# Shaping a nanobody against a UPF0033 domain

An isoleucine projects from a helix in the middle of this site, with a methionine and a proline close by and charged residues around them. The site belongs to a UPF0033 domain-containing protein from Emcibacteraceae, and the binder was a nanobody.

Target sequence: MKVNNPADVAGGKSAPLDLDVRGHKCPIPILRLRRCLEGQAAGTYIRITATDPMTQIDIPHFCQQAGHMLIEQTEIGENLYFLIKKTGD

Starting nanobody: QVQLVESGGGLVQAGGSLRLSCAASGITGIIILSGWYRQAPGKERELVAGIDYRKGAPYYADSVKGRFTISRDNAKNTVYLQMNSLKPEDTAVYYCAALIRETGYIAYWGQGTQVTVSS

This is the structural model for those sequences.
Amino acid sequence: MKVNNPADVAGGKSAPLDLDVRGHKCPIPILRLRRCLEGQAAGTYIRITATDPMTQIDIPHFCQQAGHMLIEQTEIGENLYFLIKKTGD
Amino acid sequence: QVQLVESGGGLVQAGGSLRLSCAASGITGIIILSGWYRQAPGKERELVAGIDYRKGAPYYADSVKGRFTISRDNAKNTVYLQMNSLKPEDTAVYYCAALIRETGYIAYWGQGTQVTVSS
């Protein structure tokens, strides 16, 4: 497993935005993620924390359909962590 | 190479029943989650039912609670969706998805099976 420090990954010295959707169930985490991304420039990193296990299917699918990069996906205890990069203009 | 294949779709009258199956093959890891999603024309794909193999409790969308049941047969690597009391608004392409732990966690999707509920 590759372990990345967010500061190292950003390279350009900007930290990822944090989106905390713990406790929310489908479809709320995806709706929140969409809204968060609408306000961001391409190249922005978003770090998502979730607890609904279905996010492990939903978030990768959303990234694939929307053309965003899913960089990391890990599970620690009951928390699910995702790092994505918004692509496009 | 993991493949998920849905079957059991078709045309059914309102009030009828169908049972969908999703058979997984080519698995080199462990299935962690399975889910059934559906997509009606002009709509986004939505989760219908899910099951966490580690925690057991199934999840159902409010629109199908009491009518649909997700279940699994671990020996066959197959997950089912029993659909009862079908309504025209249940008409959609139904997709199976599974999260599988290999080196990492990877989500796989089937190609879908059409369910059409006529009045």

Structures and binding changes alike came from a model's predictions, not from measurement. Numbering runs sequentially along each chain and follows no antibody scheme.

At the start, the nanobody's Tyr37, Ala97, Leu99, Ala107 and Trp109 surrounded target Ile57. Its Glu44 and Arg54 formed salt bridges with target Arg34 and Glu75, respectively. Each variant was built on, and compared with, the best design so far, called the working design. All mutations were in the nanobody.

## 1. Gly35→Asp/Arg54→Leu/Leu99→Val

This variant was predicted to bind far worse. Leucine could not replace the salt bridge from Arg54, in CDR2, to target Glu75, and aspartate brought charge near the nonpolar target Met54. The model could not place the variant reliably, so these explanations are inferences from the old contacts.

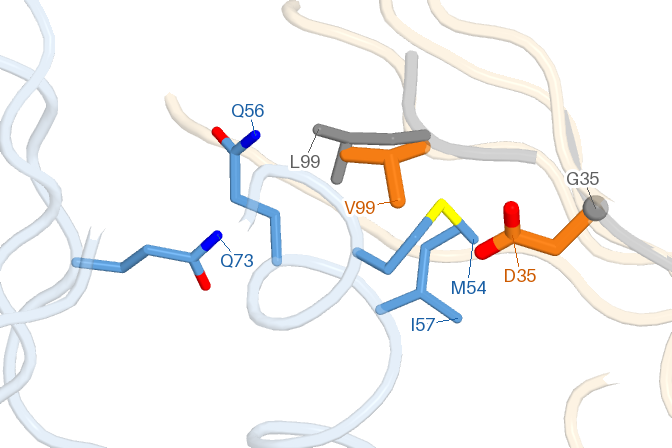
Leu99→Val and Gly35→Asp on the earlier pose near target Met54, Gln56 and Ile57, with old side chains gray, new ones orange and target residues blue. Dashes in these pictures mark polar contacts in a single prediction; the text goes by what most predictions agree on, which may be fewer bonds.

## 2. Arg54→His/Tyr59→Ile/Leu99→Asn

Predicted binding was worse, and the pose uncertain. Tyr59, in CDR2, had hydrogen-bonded to the backbone of target Cys26, which an isoleucine side chain cannot do. Leu99, in CDR3, had rested on target Gln56 and Ile57, a surface probably less suited to polar asparagine.

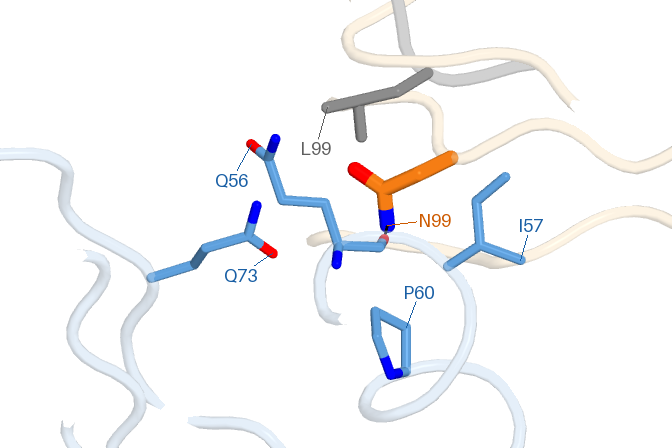
Leu99→Asn beside target Gln56, Ile57 and Pro60.

## 3. Leu33→Ile/Gly50→Asn/Arg54→Gly

The combination was predicted to bind far worse, without a dependable pose. Leu33, in CDR1, had lain against target Pro53 and Gln56, and isoleucine kept its size but changed its shape. Asparagine added bulk near target Met54, while glycine removed the charge facing target Glu75.

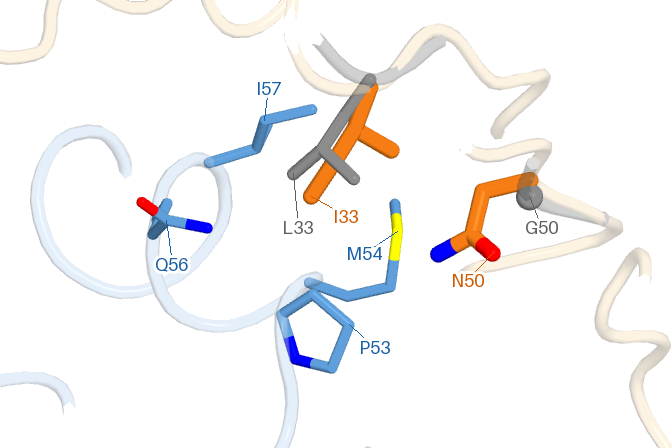
Leu33→Ile and Gly50→Asn on the earlier pose, near target Pro53 and Met54.

## 4. Arg54→Gly/Ala98→Gly/Leu99→Ile

The prediction was for far worse binding, and no clear pose emerged. Besides giving up the salt bridge, this variant altered two CDR3 residues by target Ile57. Ala98 had only brushed that residue, but glycine may have loosened the loop.

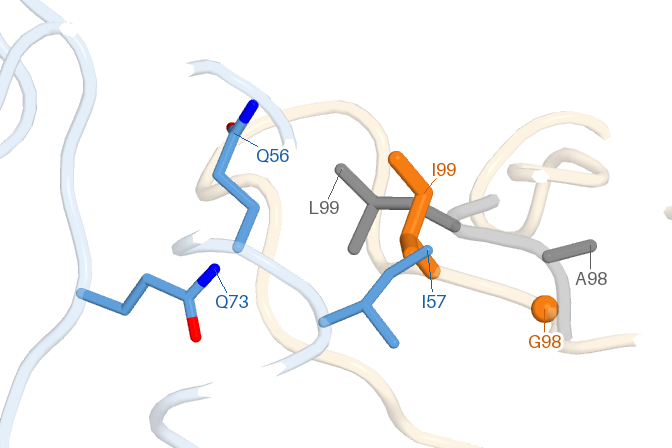
Leu99→Ile and Ala98→Gly on the earlier pose, beside target Gln56 and Ile57.

## 5. Ser34→Met/Tyr59→Arg/Leu99→Ile

This variant was also predicted to bind far worse and could not be placed with confidence. Arg54 was intact, so keeping it was not enough. Methionine may have crowded target Met54, which Ser34 had grazed, and flexible, charged arginine replaced the ring by target Cys26.

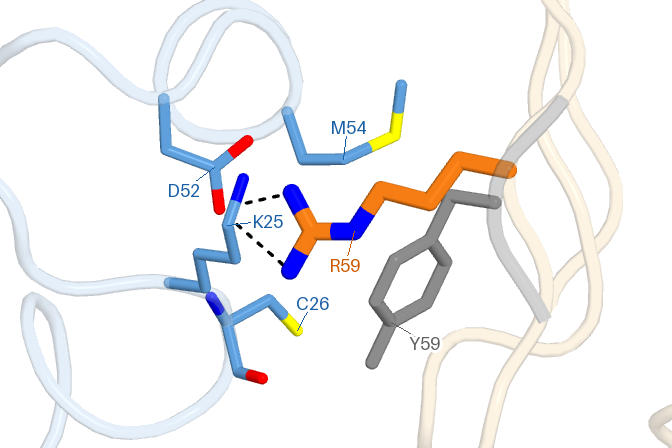
Tyr59→Arg near target Lys25, Cys26 and Met54.

## 6. Leu33→Gly/Tyr59→His/Leu99→Ile

Far worse binding was predicted, with an unresolved pose. Glycine left no side chain to cover target Pro53, and histidine was shorter than the tyrosine that had reached target Cys26. Isoleucine, branching nearer the backbone than leucine, may also have fitted target Ile57 poorly.

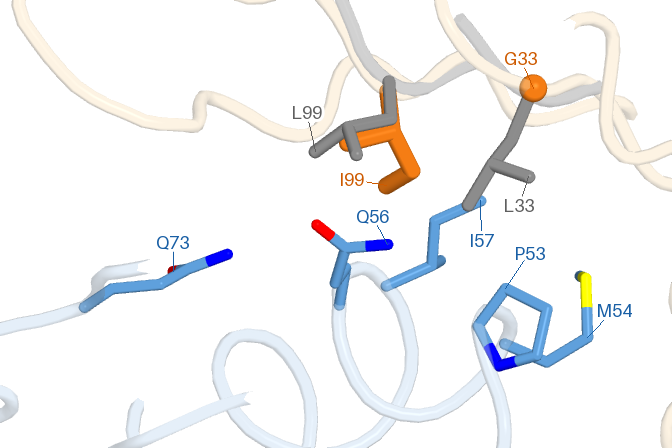
Leu99→Ile and Leu33→Gly on the earlier pose, around target Pro53, Gln56 and Ile57.

## 7. Asp52→Thr/Arg54→Tyr/Ala107→Gly

These mutations were predicted to make binding far worse, and the pose was unreliable. Tyrosine offered target Glu75 no positive charge, and glycine removed the methyl group that had met target Ile57. The nanobody's Asp52 had only skimmed target Pro53.

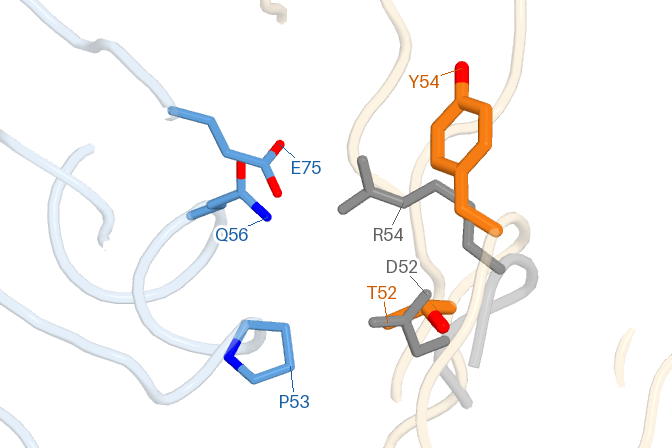
Arg54→Tyr and Asp52→Thr near target Pro53, Gln56 and Glu75.

## 8. Arg54→Asn/Ala97→Ile/Tyr105→Leu

Predicted binding fell far below the working design's, with no trustworthy placement. Neutral asparagine could not form the salt bridge, and isoleucine may have overfilled the space where Ala97 met target Ile57. Tyr105, in CDR3, had made only faint contact with target Gln56 and Glu75.

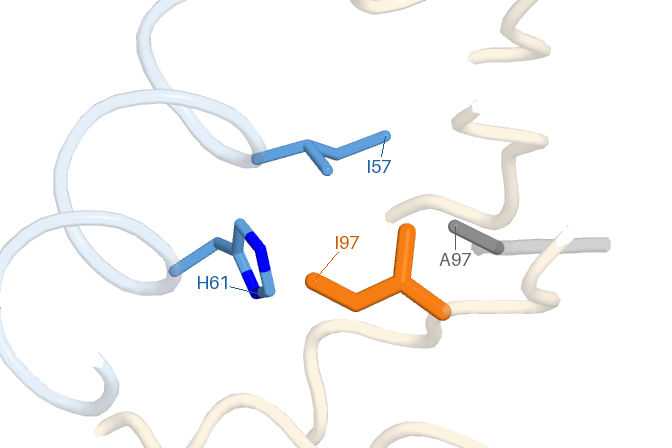
Ala97→Ile beside target Ile57 and His61.

## 9. Leu33→Gln/Ser34→Asn/Tyr105→Asp

The variant was predicted to bind far worse, its pose left in doubt. Two amides now stood where the nanobody had faced the nonpolar target Pro53 and Met54. Aspartate may also have been repelled by target Glu75.

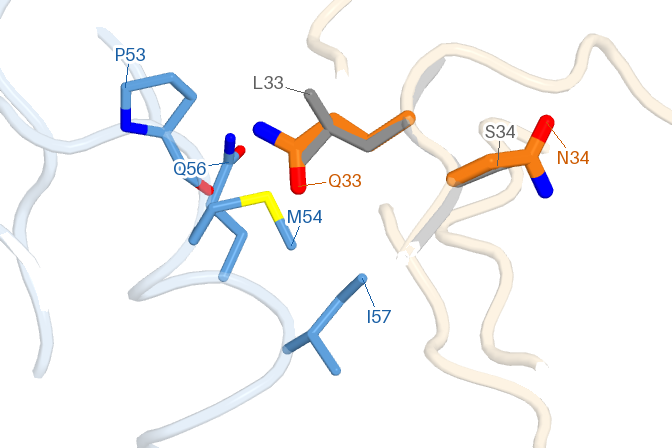
Leu33→Gln and Ser34→Asn on the earlier pose, near target Pro53, Met54 and Gln56.

## 10. Leu33→Val/Ser34→Arg/Gly50→Ser

Again the model predicted far worse binding and found no convincing pose. Valine shortened the reach toward target Pro53, while two small residues bordering target Met54 grew, one gaining a charge. Their light contacts evidently did not guarantee spare room.

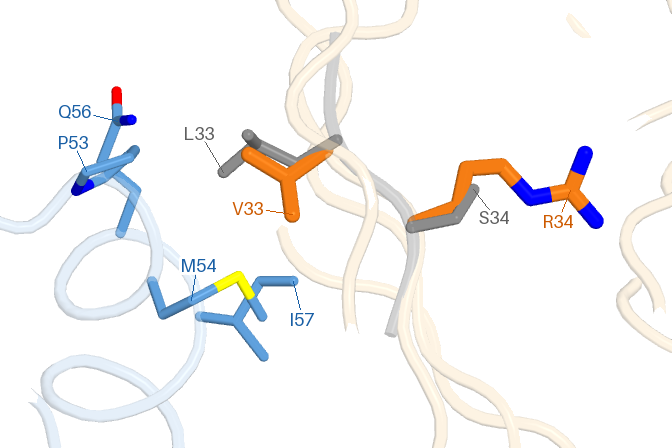
Leu33→Val and Ser34→Arg on the earlier pose, near target Pro53 and Met54.

## 11. Leu33→Ala/Arg54→Ser/Tyr59→Pro

This set was predicted to bind far worse, with no settled orientation. It cut back the side chains that had met target Pro53, Glu75 and Cys26, respectively. Proline may also have strained the CDR2 backbone.

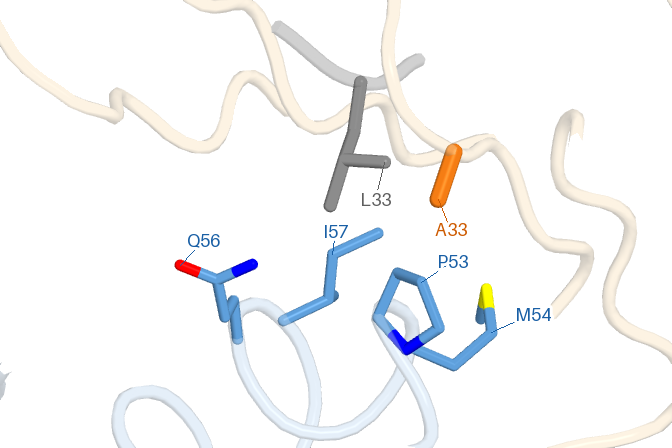
Leu33→Ala facing target Pro53 and Gln56.

## 12. Leu33→Val/Arg54→Ser/Leu99→Glu

Binding was predicted to be far worse, and the pose remained ambiguous. Both leucines on the target helix were replaced, and the arginine was gone. Burying glutamate against target Ile57 would probably have been costly.

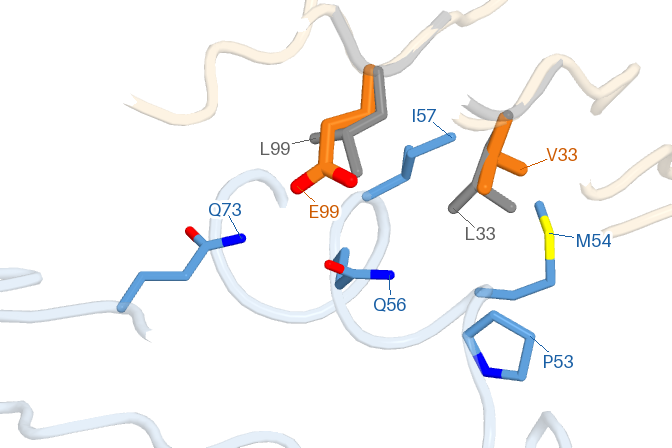
Leu33→Val and Leu99→Glu on the earlier pose, around target Pro53, Gln56 and Ile57.

## 13. Pro58→Thr/Ile106→Thr/Ala107→Val

This variant was predicted to bind better and became the working design. Valine, in CDR3, kept alanine's contact with target Ile57 while offering more nonpolar surface. Neither position 58 nor 106 touched the target steadily, before or after.

Elsewhere, Tyr59 traded its hydrogen bond to target Cys26 for packing on target Pro53 and Met54, and Leu99 eased away from target Ile57. The valine plausibly helped, but the threonines may have contributed by reshaping their loops.

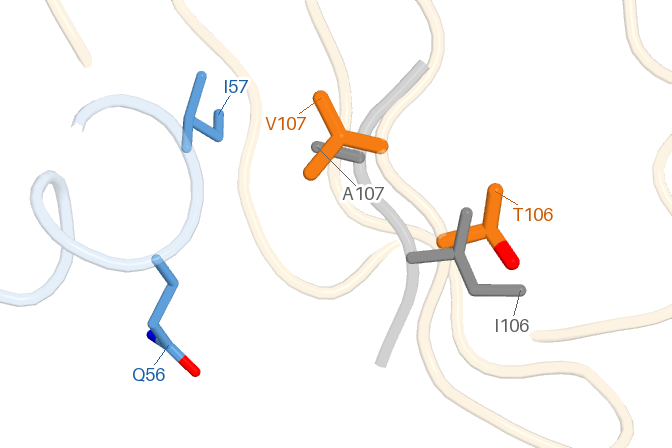
Ala107→Val and Ile106→Thr near target Gln56 and Ile57.

## 14. Leu33→Thr/Arg54→Glu/Leu99→Ala

Against the new working design, predicted binding was far worse. Glutamate put a negative charge near target Glu75, turning attraction into likely repulsion. Alanine only grazed target Gln56, on which Leu99 had packed. Thr33 gained a hydrogen bond to that glutamine but lost leucine's contact with target Pro53. The new bond evidently did not offset the losses.

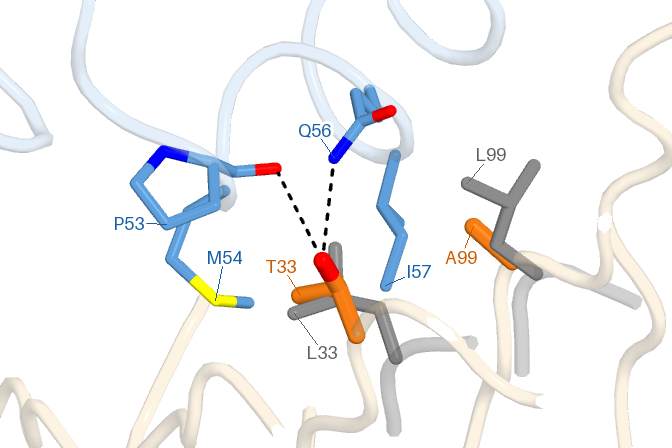
Leu33→Thr and Leu99→Ala around target Pro53, Gln56 and Ile57.

## 15. Ile30→Thr/Gly56→Asp/Tyr105→Leu

Better binding was predicted, and all three mutations joined the working design. None of these positions had been in steady contact with the target, and afterward only Leu105 touched it, lightly, at target Gln73. Leu99 regained target Ile57, while Leu33 left target Met54 and packed on target Gln56.

The gain may have been indirect, as the contacts did not explain it well. Tyr105→Leu had also appeared in variant 8, which shows why a group's outcome cannot be assigned to each member.

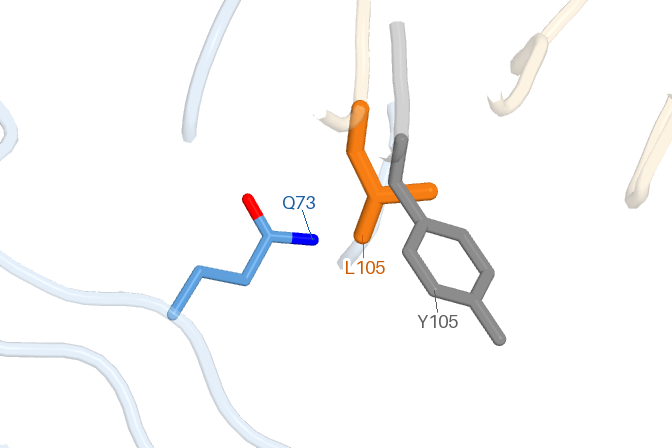
Tyr105→Leu beside target Gln73.

## 16. Ser34→Gly/Asp52→Glu/Leu105→Trp

This variant was predicted to bind far worse. Glu52 now packed on target Pro53, Gly34 grazed target Met54 as serine had, and Trp105 brushed target Gln56 instead of Gln73. Although unchanged, the nanobody's Arg54 lost its salt bridge to target Glu75. The longer acid or the bulky tryptophan may have disturbed it.

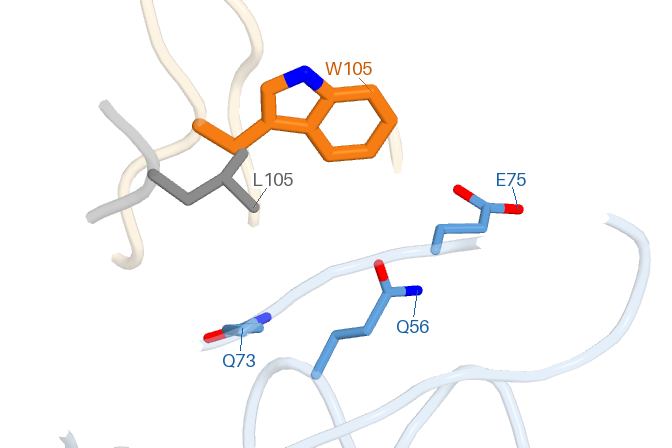
Leu105→Trp near target Gln56, Gln73 and Glu75.

## The final design

Variant 15 was the best overall, predicted to bind far better than the start and with a confidently modelled interface. It carried Ile30→Thr/Gly56→Asp/Pro58→Thr/Tyr105→Leu/Ile106→Thr/Ala107→Val.

Final nanobody: QVQLVESGGGLVQAGGSLRLSCAASGITGTIILSGWYRQAPGKERELVAGIDYRKDATYYADSVKGRFTISRDNAKNTVYLQMNSLKPEDTAVYYCAALIRETGLTVYWGQGTQVTVSS

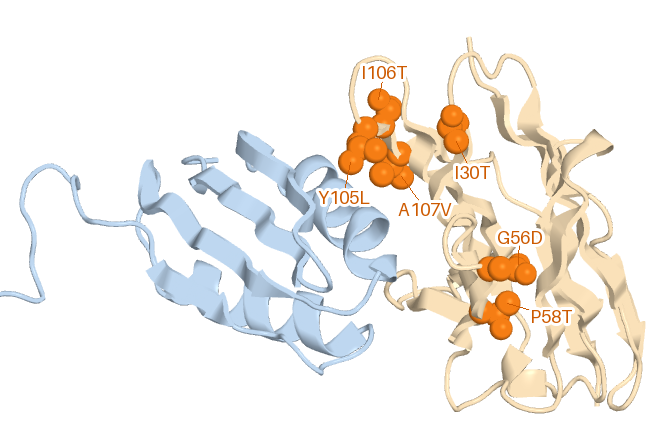
The final complex, with the target pale blue, the nanobody pale orange and side chains that differ from the start as orange spheres.

## What this target wants

The predictions favored a close nonpolar shell around target Ile57: small Ala97, aliphatic Leu99 and Val107, and aromatic Tyr37 and Trp109. Val107 also reached target Pro60. Beside this shell, Leu33 covered target Pro53 and Gln56, Tyr59 covered target Pro53 and Met54, and Leu47 covered target Cys26 and Met54.

Polar partners completed the interface. The nanobody's Arg54 paired with target Glu75 and its Glu44 with target Arg34, while Tyr37 and Trp109 hydrogen-bonded to target Asp58 and His61, respectively. The framework residues 37, 44, 47 and 109 were never varied, so their value is inferred from contacts alone.

Every variant that replaced the nanobody's Leu33, Arg54, Tyr59 or Leu99 was predicted to bind worse, as was every one that enlarged its Ser34, Gly35, Gly50 or Ala97, though no mutation was tested alone. The predictions therefore favor keeping those anchors, avoiding bulk or charge against target Met54 and acids near target Glu75, and making modest changes at the edges of the interface.